Shaping a nanobody to a Flavobacteriaceae DNA repair protein

The surface this nanobody covers is a stretch of beta strands, a neighbouring helix and the loops around them, with many acidic side chains set among aromatic and aliphatic ones. It belongs to a DNA repair protein from Flavobacteriaceae, and the sequence here may be one domain of it. Every structure and binding outcome below is a computational prediction, with no assay behind it.

Target sequence: MKNLLKYKEYLGTVSFSDEDQCLYGKLIGIDDLVSYESDSVSGLKKAFEDAVEDYLETCKSLNKNPLKSYRGVFNIRTTPEKHETLAIMAQKNGLKLNQLVNKAFEEFIQKAAVTEGFLD

Starting nanobody: EVQLVESGGGLVQPGGSLTLSCAASGFTSSSYRMAWYRQAPGKKRELVAYILRSGPADYMDSVKGRFTISRDNAKNSVYLQMNSLRAEDTAVYYCAKSTRYYISSYSSDNLYWGQGTLVTVSS

Structure prediction before any mutation:
């Protein structure tokens, strides 16, 4: 499982650049690009928290929703063989392809919640 | 005096490419986060791409895979390579320097930027 910084319901990534000798990261789960960096672990945590505080204040002053909108639509590219197999499976089960795929998503999410390895 | 001078804009057909340049003076650009913002007619300015002082870069979703931000420290300059241009990329593009440890898509606070360079994508 990858480590994330957390502050006031916001998550931020942690990355290391050996070439540049720095730590850096960005907020996830939002529509905006918000990034931070530091030369130290404690400095990175502070930069992250300062970024969250300023982002919240800026969004409030602009009357803007600070959270990313998930509309339930996205694109997947897969192999022709998987595409055909899934389409045939949907037909045999009286489902549209979208319905079959959503059942697969549900099963995967349930398994990931049990095993934790898939939430890495 | 801090100055940022953008250049390289122009008229280009859909699918075309342009390289924008940002010449910095009055400061060492490699010591700061540098970014490109753009503002389309009637819209708010938005962050397109940034590059951290340490080198890592990231992009707004709509330009990922098409745009590349880079820097040349010897020339104290920042670049935006724009490929596979679309009509919706039409905007005035601004190079920006942040004075904070973070940068966000819609905040203009504590930024220095230049006059901008116009990119028009039209057939």
């Amino acid at each position: 499982m990858k480590n994330l910084l957390k502050y006031k319901e916001y998550l931020g990534t942690v990355s290391f650049s050996d070439e540049d000798q720095c730590l850096y990261g960005k907020l996830i789960g939002i529509d905006d690009l918000v990034s931070y960096e530091s030369d130290s672990v404690s400095g990175l945590k502070k930069a992250f928290e300062d970024a969250v505080e300023d982002y919240l204040e800026t969004c409030k002053s602009l009357n803007k929703n600070p959270l990313k909108s998930y509309r339930g639509v996205f694109n997947i590219r897969t192999t022709p063989e998987k595409h055909e197999t899934l389409a045939i499976m949907a037909q045999k089960n009286g489902l549209k392809l979208n319905q079959l795929v959503n059942k697969a998503f549900e099963e995967f999410i349930q398994k990931a919640a049990v095993t934790e390895g898939f939430l890495d | 005096e801090v100055q940022l001078v953008e250049s390289g804009g122009g008229l280009v057909q859909p699918g075309g490419s342009l390289t924008l340049s940002c010449a910095a003076s009055g400061f060492t650009s490699s010591s700061y986060r540098m970014a490109w913002y753009r503002q389309a007619p009637g819209k708010k300015r938005e962050l397109v791409a940034y590059i951290l002082r340490s080198g890592p870069a990231d992009y707004m979703d709509s330009v990922k895979g098409r745009f590349t931000i880079s820097r040349d420290n010897a020339k104290n300059s920042v670049y935006l390579q724009m490929n596979s241009l679309r009509a919706e990329d039409t905007a005035v593009y601004y190079c920006a320097k942040s004075t904070r440890y973070y940068i966000s898509s819609y905040s203009s606070d504590n930024l220095y930027w230049g006059q901008g360079t116009l990119v028009t994508v039209s057939s």

Residues are numbered sequentially along each chain, without an antibody numbering scheme. At the start, the binder's CDR2 lies over the strands, while CDR3 pairs its backbone with target L33 and S35 and reaches the helix. Each variant is made by editing the best binder so far, the incumbent.

Problem: Would swapping the starting design for the Y101→P, S104→N variant improve predicted binding?

Solution: Yes, a large improvement, and it becomes the incumbent. Both old CDR3 residues only graze the target. P101 now rests against target A47 and forms a backbone hydrogen bond with target E37, while N104 meets target V34 and hydrogen-bonds to target D54. Binder R33 also gains a salt bridge to target E37. Proline may steady the loop and asparagine reaches farther than serine, but the credit cannot be divided.

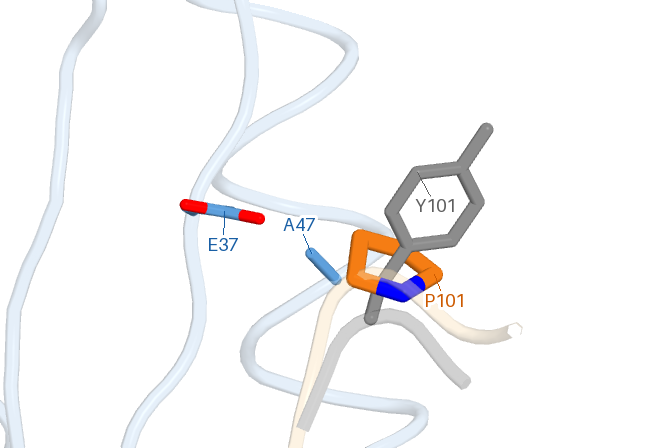
Y101→P beside target E37 and A47, with the old side chain gray, the new one orange and target residues blue. These views use one predicted model apiece and draw its polar contacts as dashes; the text counts only contacts that most of the models share.

Problem: Would the Y102→S variant outcompete the incumbent for the target?

Solution: No, it is predicted to lose badly. Binder Y102 spreads across target Y36, D50, A51 and D54, whereas serine reaches only Y36 and A51. A new salt bridge from binder R100 to target D54 does not compensate. The broad ring probably matters because it spans strand and helix.

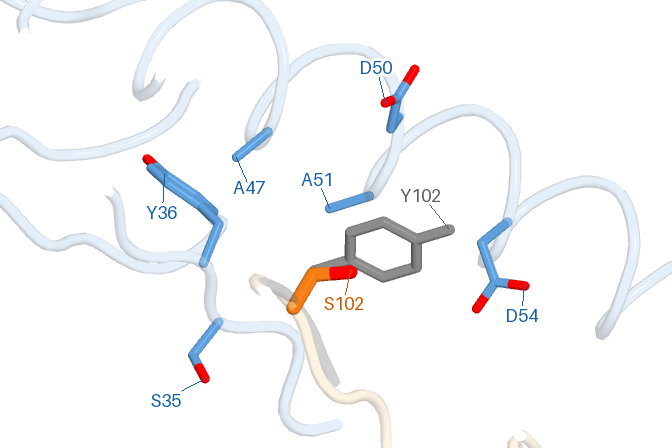
Y102→S among target Y36, D50, A51 and D54.

Problem: Pick the word for the P101→D variant's predicted binding: stronger or weaker?

Solution: Weaker. The backbone bond to target E37 survives, but the contact with target A47 goes. Aspartate probably suits that small nonpolar patch, and its acidic surroundings, less well than proline.

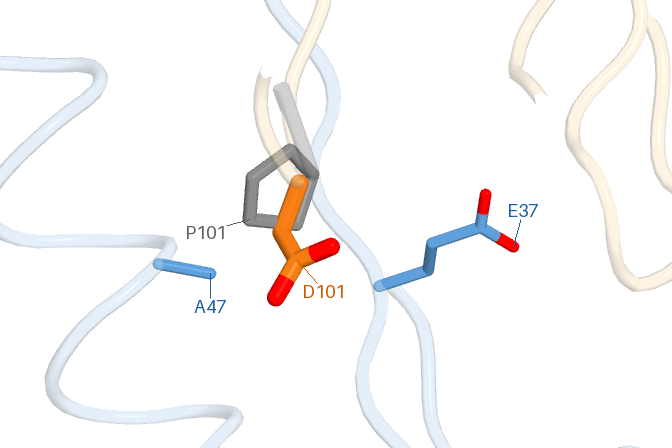
P101→D near target E37 and A47.

Problem: Is A57→T deleterious to predicted binding?

Solution: No, it is advantageous, and the edit is kept. Neither alanine nor threonine at this CDR2 position holds a lasting contact with the target, so the contacts do not explain the gain.

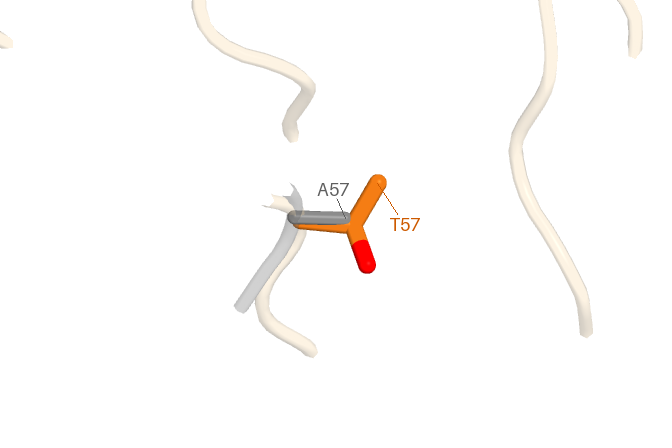
A57→T, with no target residue near enough to draw.

Problem: Is the nanobody expected to bind better with P56→L, Y102→L, S105→I and Y106→W?

Solution: No, far worse, and it cannot be placed reliably on the target. In the incumbent, P56 touches target Y24, S105 hydrogen-bonds to target D32 and L33, and Y106 to target D54 and Y55. Losing the binder's Y102 ring is a likely contributor, though any of these edits could hurt.

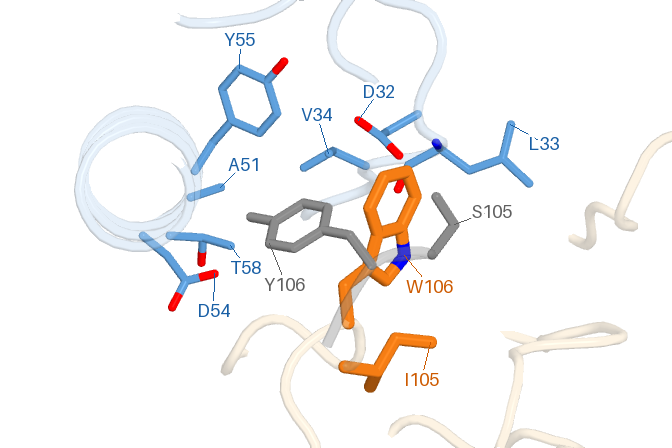
Y106→W and S105→I near target D32, L33, D54 and Y55, with the variant laid onto the incumbent's pose.

Problem: I need predicted binding at least as good as the incumbent's. Does the Y50→T, L52→M, R53→D, Y106→P variant clear that bar?

Solution: No, it falls far short. In CDR2, M52 keeps leucine's contacts, but T50 loses the hydrogen bond to target S35, and D53 trades a salt bridge with target D39 for a like charge beside target E37. In CDR3, P106 gives up tyrosine's hold on the helix. Repulsion and lost packing probably add up.

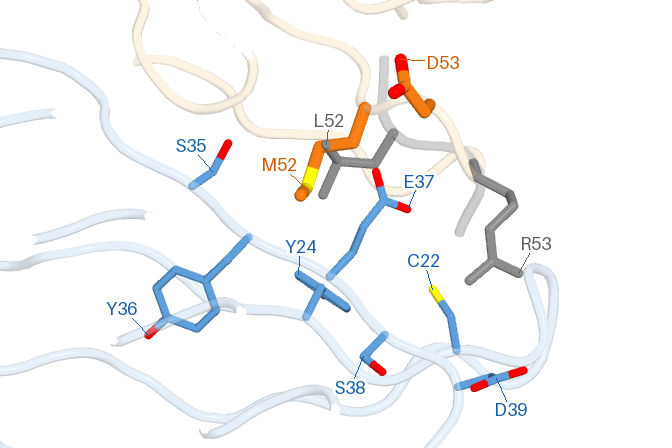
L52→M and R53→D near target Y24, S35, E37 and D39.

Problem: Would replacing the incumbent with the Y50→F, Y102→R, N104→T, S105→T variant improve our hit?

Solution: No, the prediction is a major setback, with no dependable binding arrangement to inspect. The edits remove the binder's Y50 hydroxyl, which bonds to target S35, along with its Y102 ring and N104 amide, and add a branch where S105 meets target L33. Their separate costs are unknown.

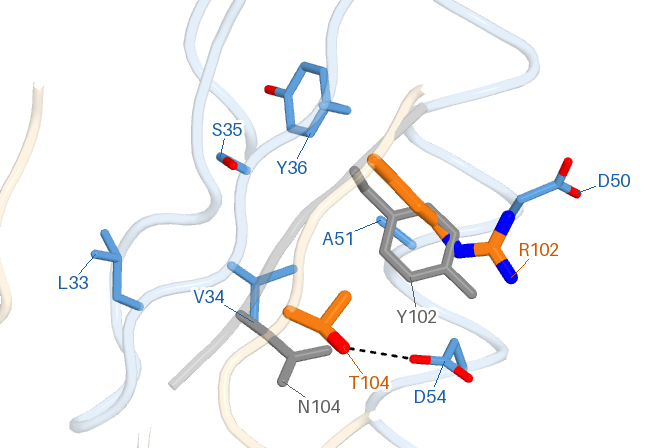
Y102→R and N104→T near target V34, Y36, D50 and D54.

Problem: Would the R33→G, P101→Q variant beat the incumbent to the target?

Solution: No, it is expected to lose. Glycine in CDR1 drops the salt bridge to target E37. Glutamine at binder position 101 behaves as aspartate does, keeping the backbone bond but leaving target A47. That fits a preference for proline, without isolating it.

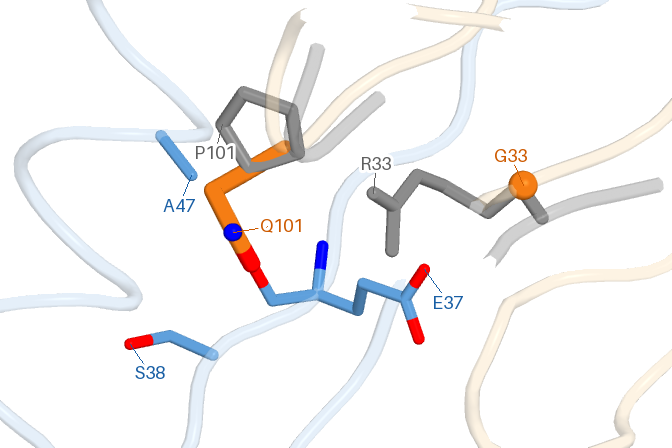
P101→Q and R33→G near target E37, S38 and A47.

Problem: Stronger or weaker: which describes modelled binding with R33→S, Y59→V, S105→D and Y106→D?

Solution: Much weaker, and the binder shifts position. S33 loses the salt bridge to target E37, while binder position 59 has little contact to lose. Neither new aspartate engages the target, so the bonds from these positions to target D32, L33, D54 and Y55 vanish. This acidic region plausibly repels them.

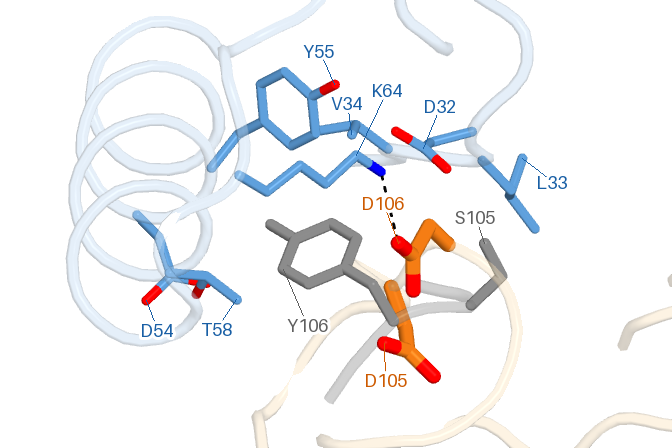
Y106→D and S105→D near target D32, L33, D54 and Y55.

Problem: Is Y106→F harmful to predicted binding?

Solution: Yes, it is. Phenylalanine still lies against target D32, Y55 and T58 and adds L62 and K64, but the hydrogen bonds to target D54 and the Y55 backbone are gone. The missing hydroxyl may be the cost in this setting, although other contacts change too: binder Y50 loses its bond to target S35, and binder N110 gains one to target D54.

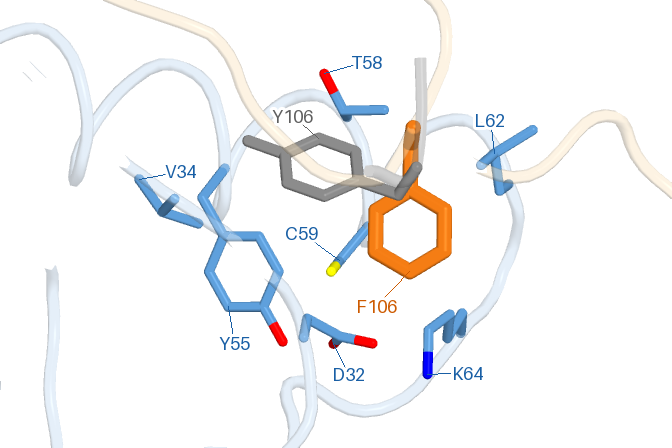
Y106→F among target D32, Y55, T58, L62 and K64.

Problem: Does the nanobody bind better in the model with R53→N, S54→F, Y102→G and N104→D?

Solution: No, much worse, and it sits differently. F54 gains packing around target C22 and S38, but N53 lacks the salt bridge to target D39, and G102 and D104 scarcely reach the target. Removing the Y102 ring and putting an acid in place of the amide that bonds to target D54 are both plausible causes.

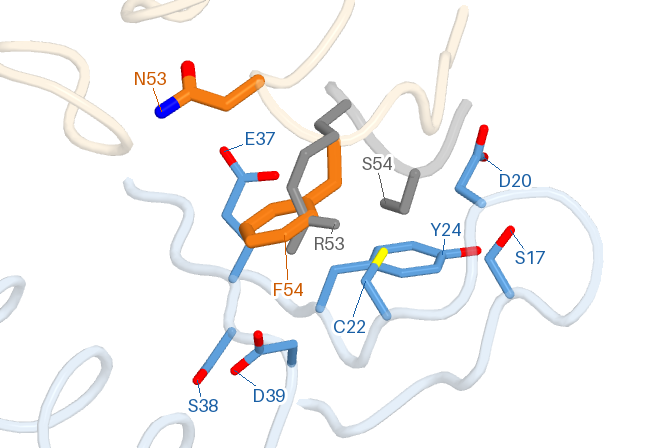
S54→F and R53→N near target C22, E37, S38 and D39.

Problem: I want to match the incumbent at least. Does the R33→A, S54→A, Y106→L, N110→H variant manage that?

Solution: Yes, it is predicted to surpass it, and it takes over. A33 gives up the salt bridge to target E37, while A54 keeps a backbone bond to that residue and touches target C22. L106 lacks tyrosine's hydrogen bonds but sits against target D32, Y55, T58 and K64. H110 bonds to target D54, which the incumbent's N110 does not, and binder N104 gains a bond to target T58. These new links to the helix may offset the losses, though no edit is tested alone.

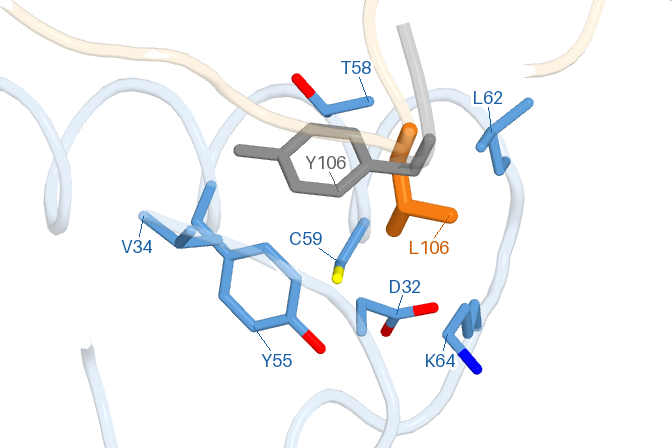
Y106→L among target D32, Y55, T58 and K64.

Problem: Would trading the incumbent for the Y102→N, L106→H variant improve predicted binding?

Solution: No, it is a large setback. Both positions lose their packing on the helix, the binder moves, and its R53 separates from target D39. Once more, replacing binder Y102 accompanies a steep decline, though the more polar residue at 106 may share the blame.

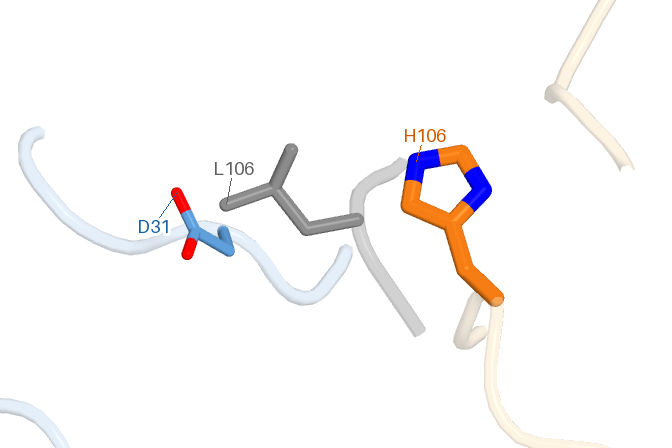
L106→H near target D31, with the old binder laid onto the new pose.

Problem: Would the S29→F, S98→V, R100→K, S108→L variant outcompete the incumbent?

Solution: Yes, the prediction suggests it would, and all these edits carry forward. None of the positions, 29 in CDR1 and the rest in CDR3, touches the target consistently before or after. Elsewhere, binder R53 and M60 gain packing while A54 and L106 lose some. An effect on loop shape is possible, but the contacts give no clear reason.

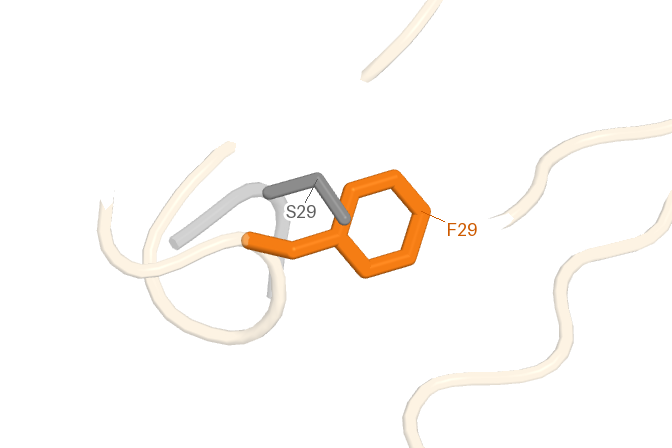
S29→F, with no target residue close enough to show.

Problem: Which word fits predicted binding with A54→D, P56→L, N104→Y and L106→Y: stronger or weaker?

Solution: Weaker, by a wide margin. L56 retains the contact with target Y24, and both tyrosines touch more of the target than the residues they replace. However, the binder's new aspartate lands close to target E37. Repulsion there, or difficulty accommodating the rings, may outweigh the added contact.

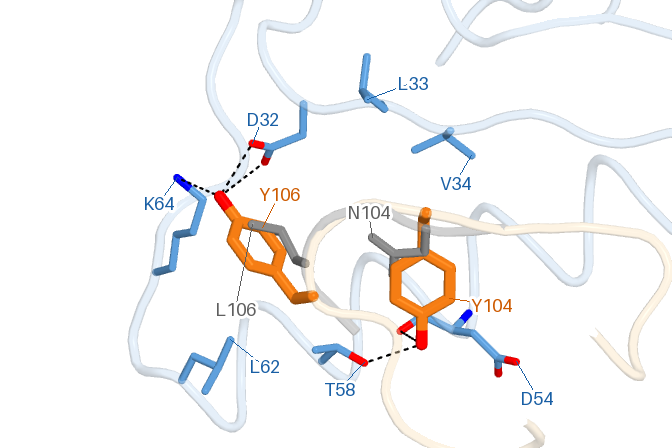
N104→Y and L106→Y near target D32, V34, D54, T58 and K64.

Problem: Are A54→S and P56→S together deleterious to predicted binding?

Solution: No, they are about neutral, and the incumbent stays. S54 exchanges a backbone bond to target E37 for contact with target Y24, which S56 touches just as proline does. This part of CDR2 seems to tolerate small, uncharged residues.

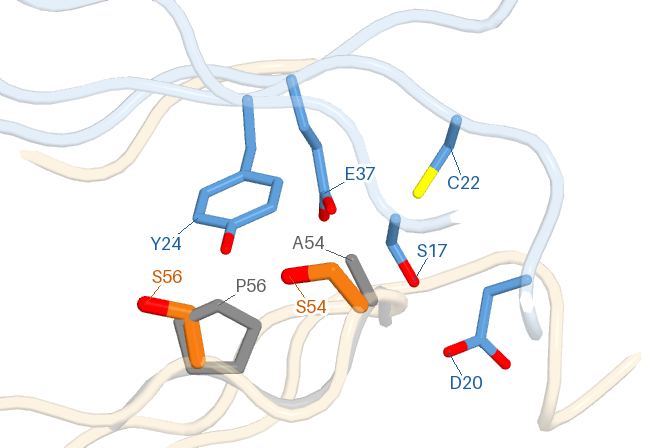
A54→S and P56→S near target C22, Y24 and E37.

Problem: Is binding predicted to be better with P101→R, N104→W, L106→S and S107→L?

Solution: No, far worse. W104 reaches as far as target L27 and I30, and L107 settles against target Y55 and T58. Yet asparagine's bonds to target D54 and T58 disappear, R101 leaves target A47, and S106 has only a hydrogen bond to target D32. The new packing apparently cannot replace what is lost.

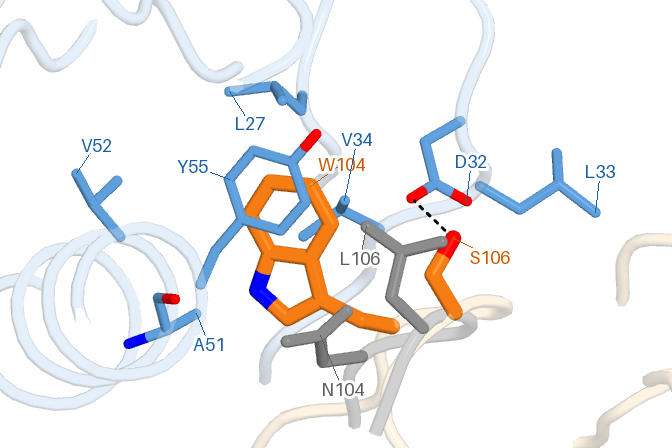
N104→W and L106→S near target L27, D32, V34, A51 and Y55.

The best design overall is the variant that adds S29→F, S98→V, R100→K and S108→L. It also carries R33→A, S54→A, A57→T, Y101→P, S104→N, Y106→L and N110→H. It is predicted to bind far better than the start, with a confidently modelled interface.

Final sequence: EVQLVESGGGLVQPGGSLTLSCAASGFTFSSYAMAWYRQAPGKKRELVAYILRAGPTDYMDSVKGRFTISRDNAKNSVYLQMNSLRAEDTAVYYCAKVTKPYINSLSLDHLYWGQGTLVTVSS

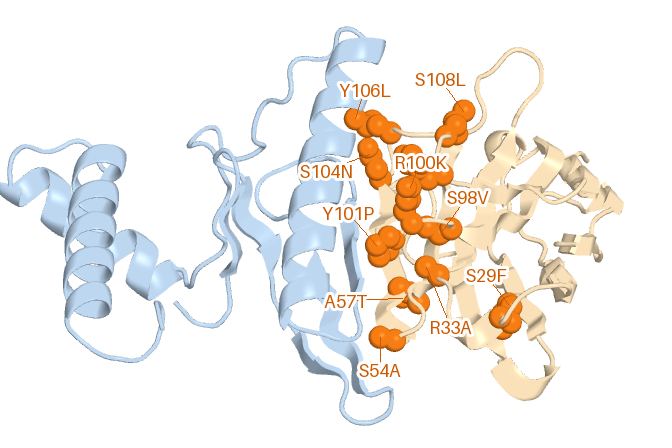
The final complex, with the target pale blue, the binder pale orange and side chains that differ from the start as orange spheres.

The predictions favor a CDR3 whose backbone pairs with target E37, S35 and L33 through binder positions 101, 103 and 105. Single edits support proline at 101, against target A47, and above all tyrosine at 102, between strand and helix. Grouped edits point less firmly to asparagine at 104 and histidine at 110 as partners for target D54, and to a small serine at 105. Position 106 appears to need packing against target D32 and Y55, from tyrosine or, alongside its companion edits, leucine. Phenylalanine fares worse than tyrosine.

In CDR2, the favored binder keeps Y50 and L52 on the strands, R53 against target E37 and D39, D58 against target K26, and small neutral residues at 54 and 56. Threonine at 57 helps for reasons the contacts do not reveal. The predictions argue against removing the binder's Y102 ring, adding acids near the target's own, and assuming that a bulkier residue at 104 is better because it touches more.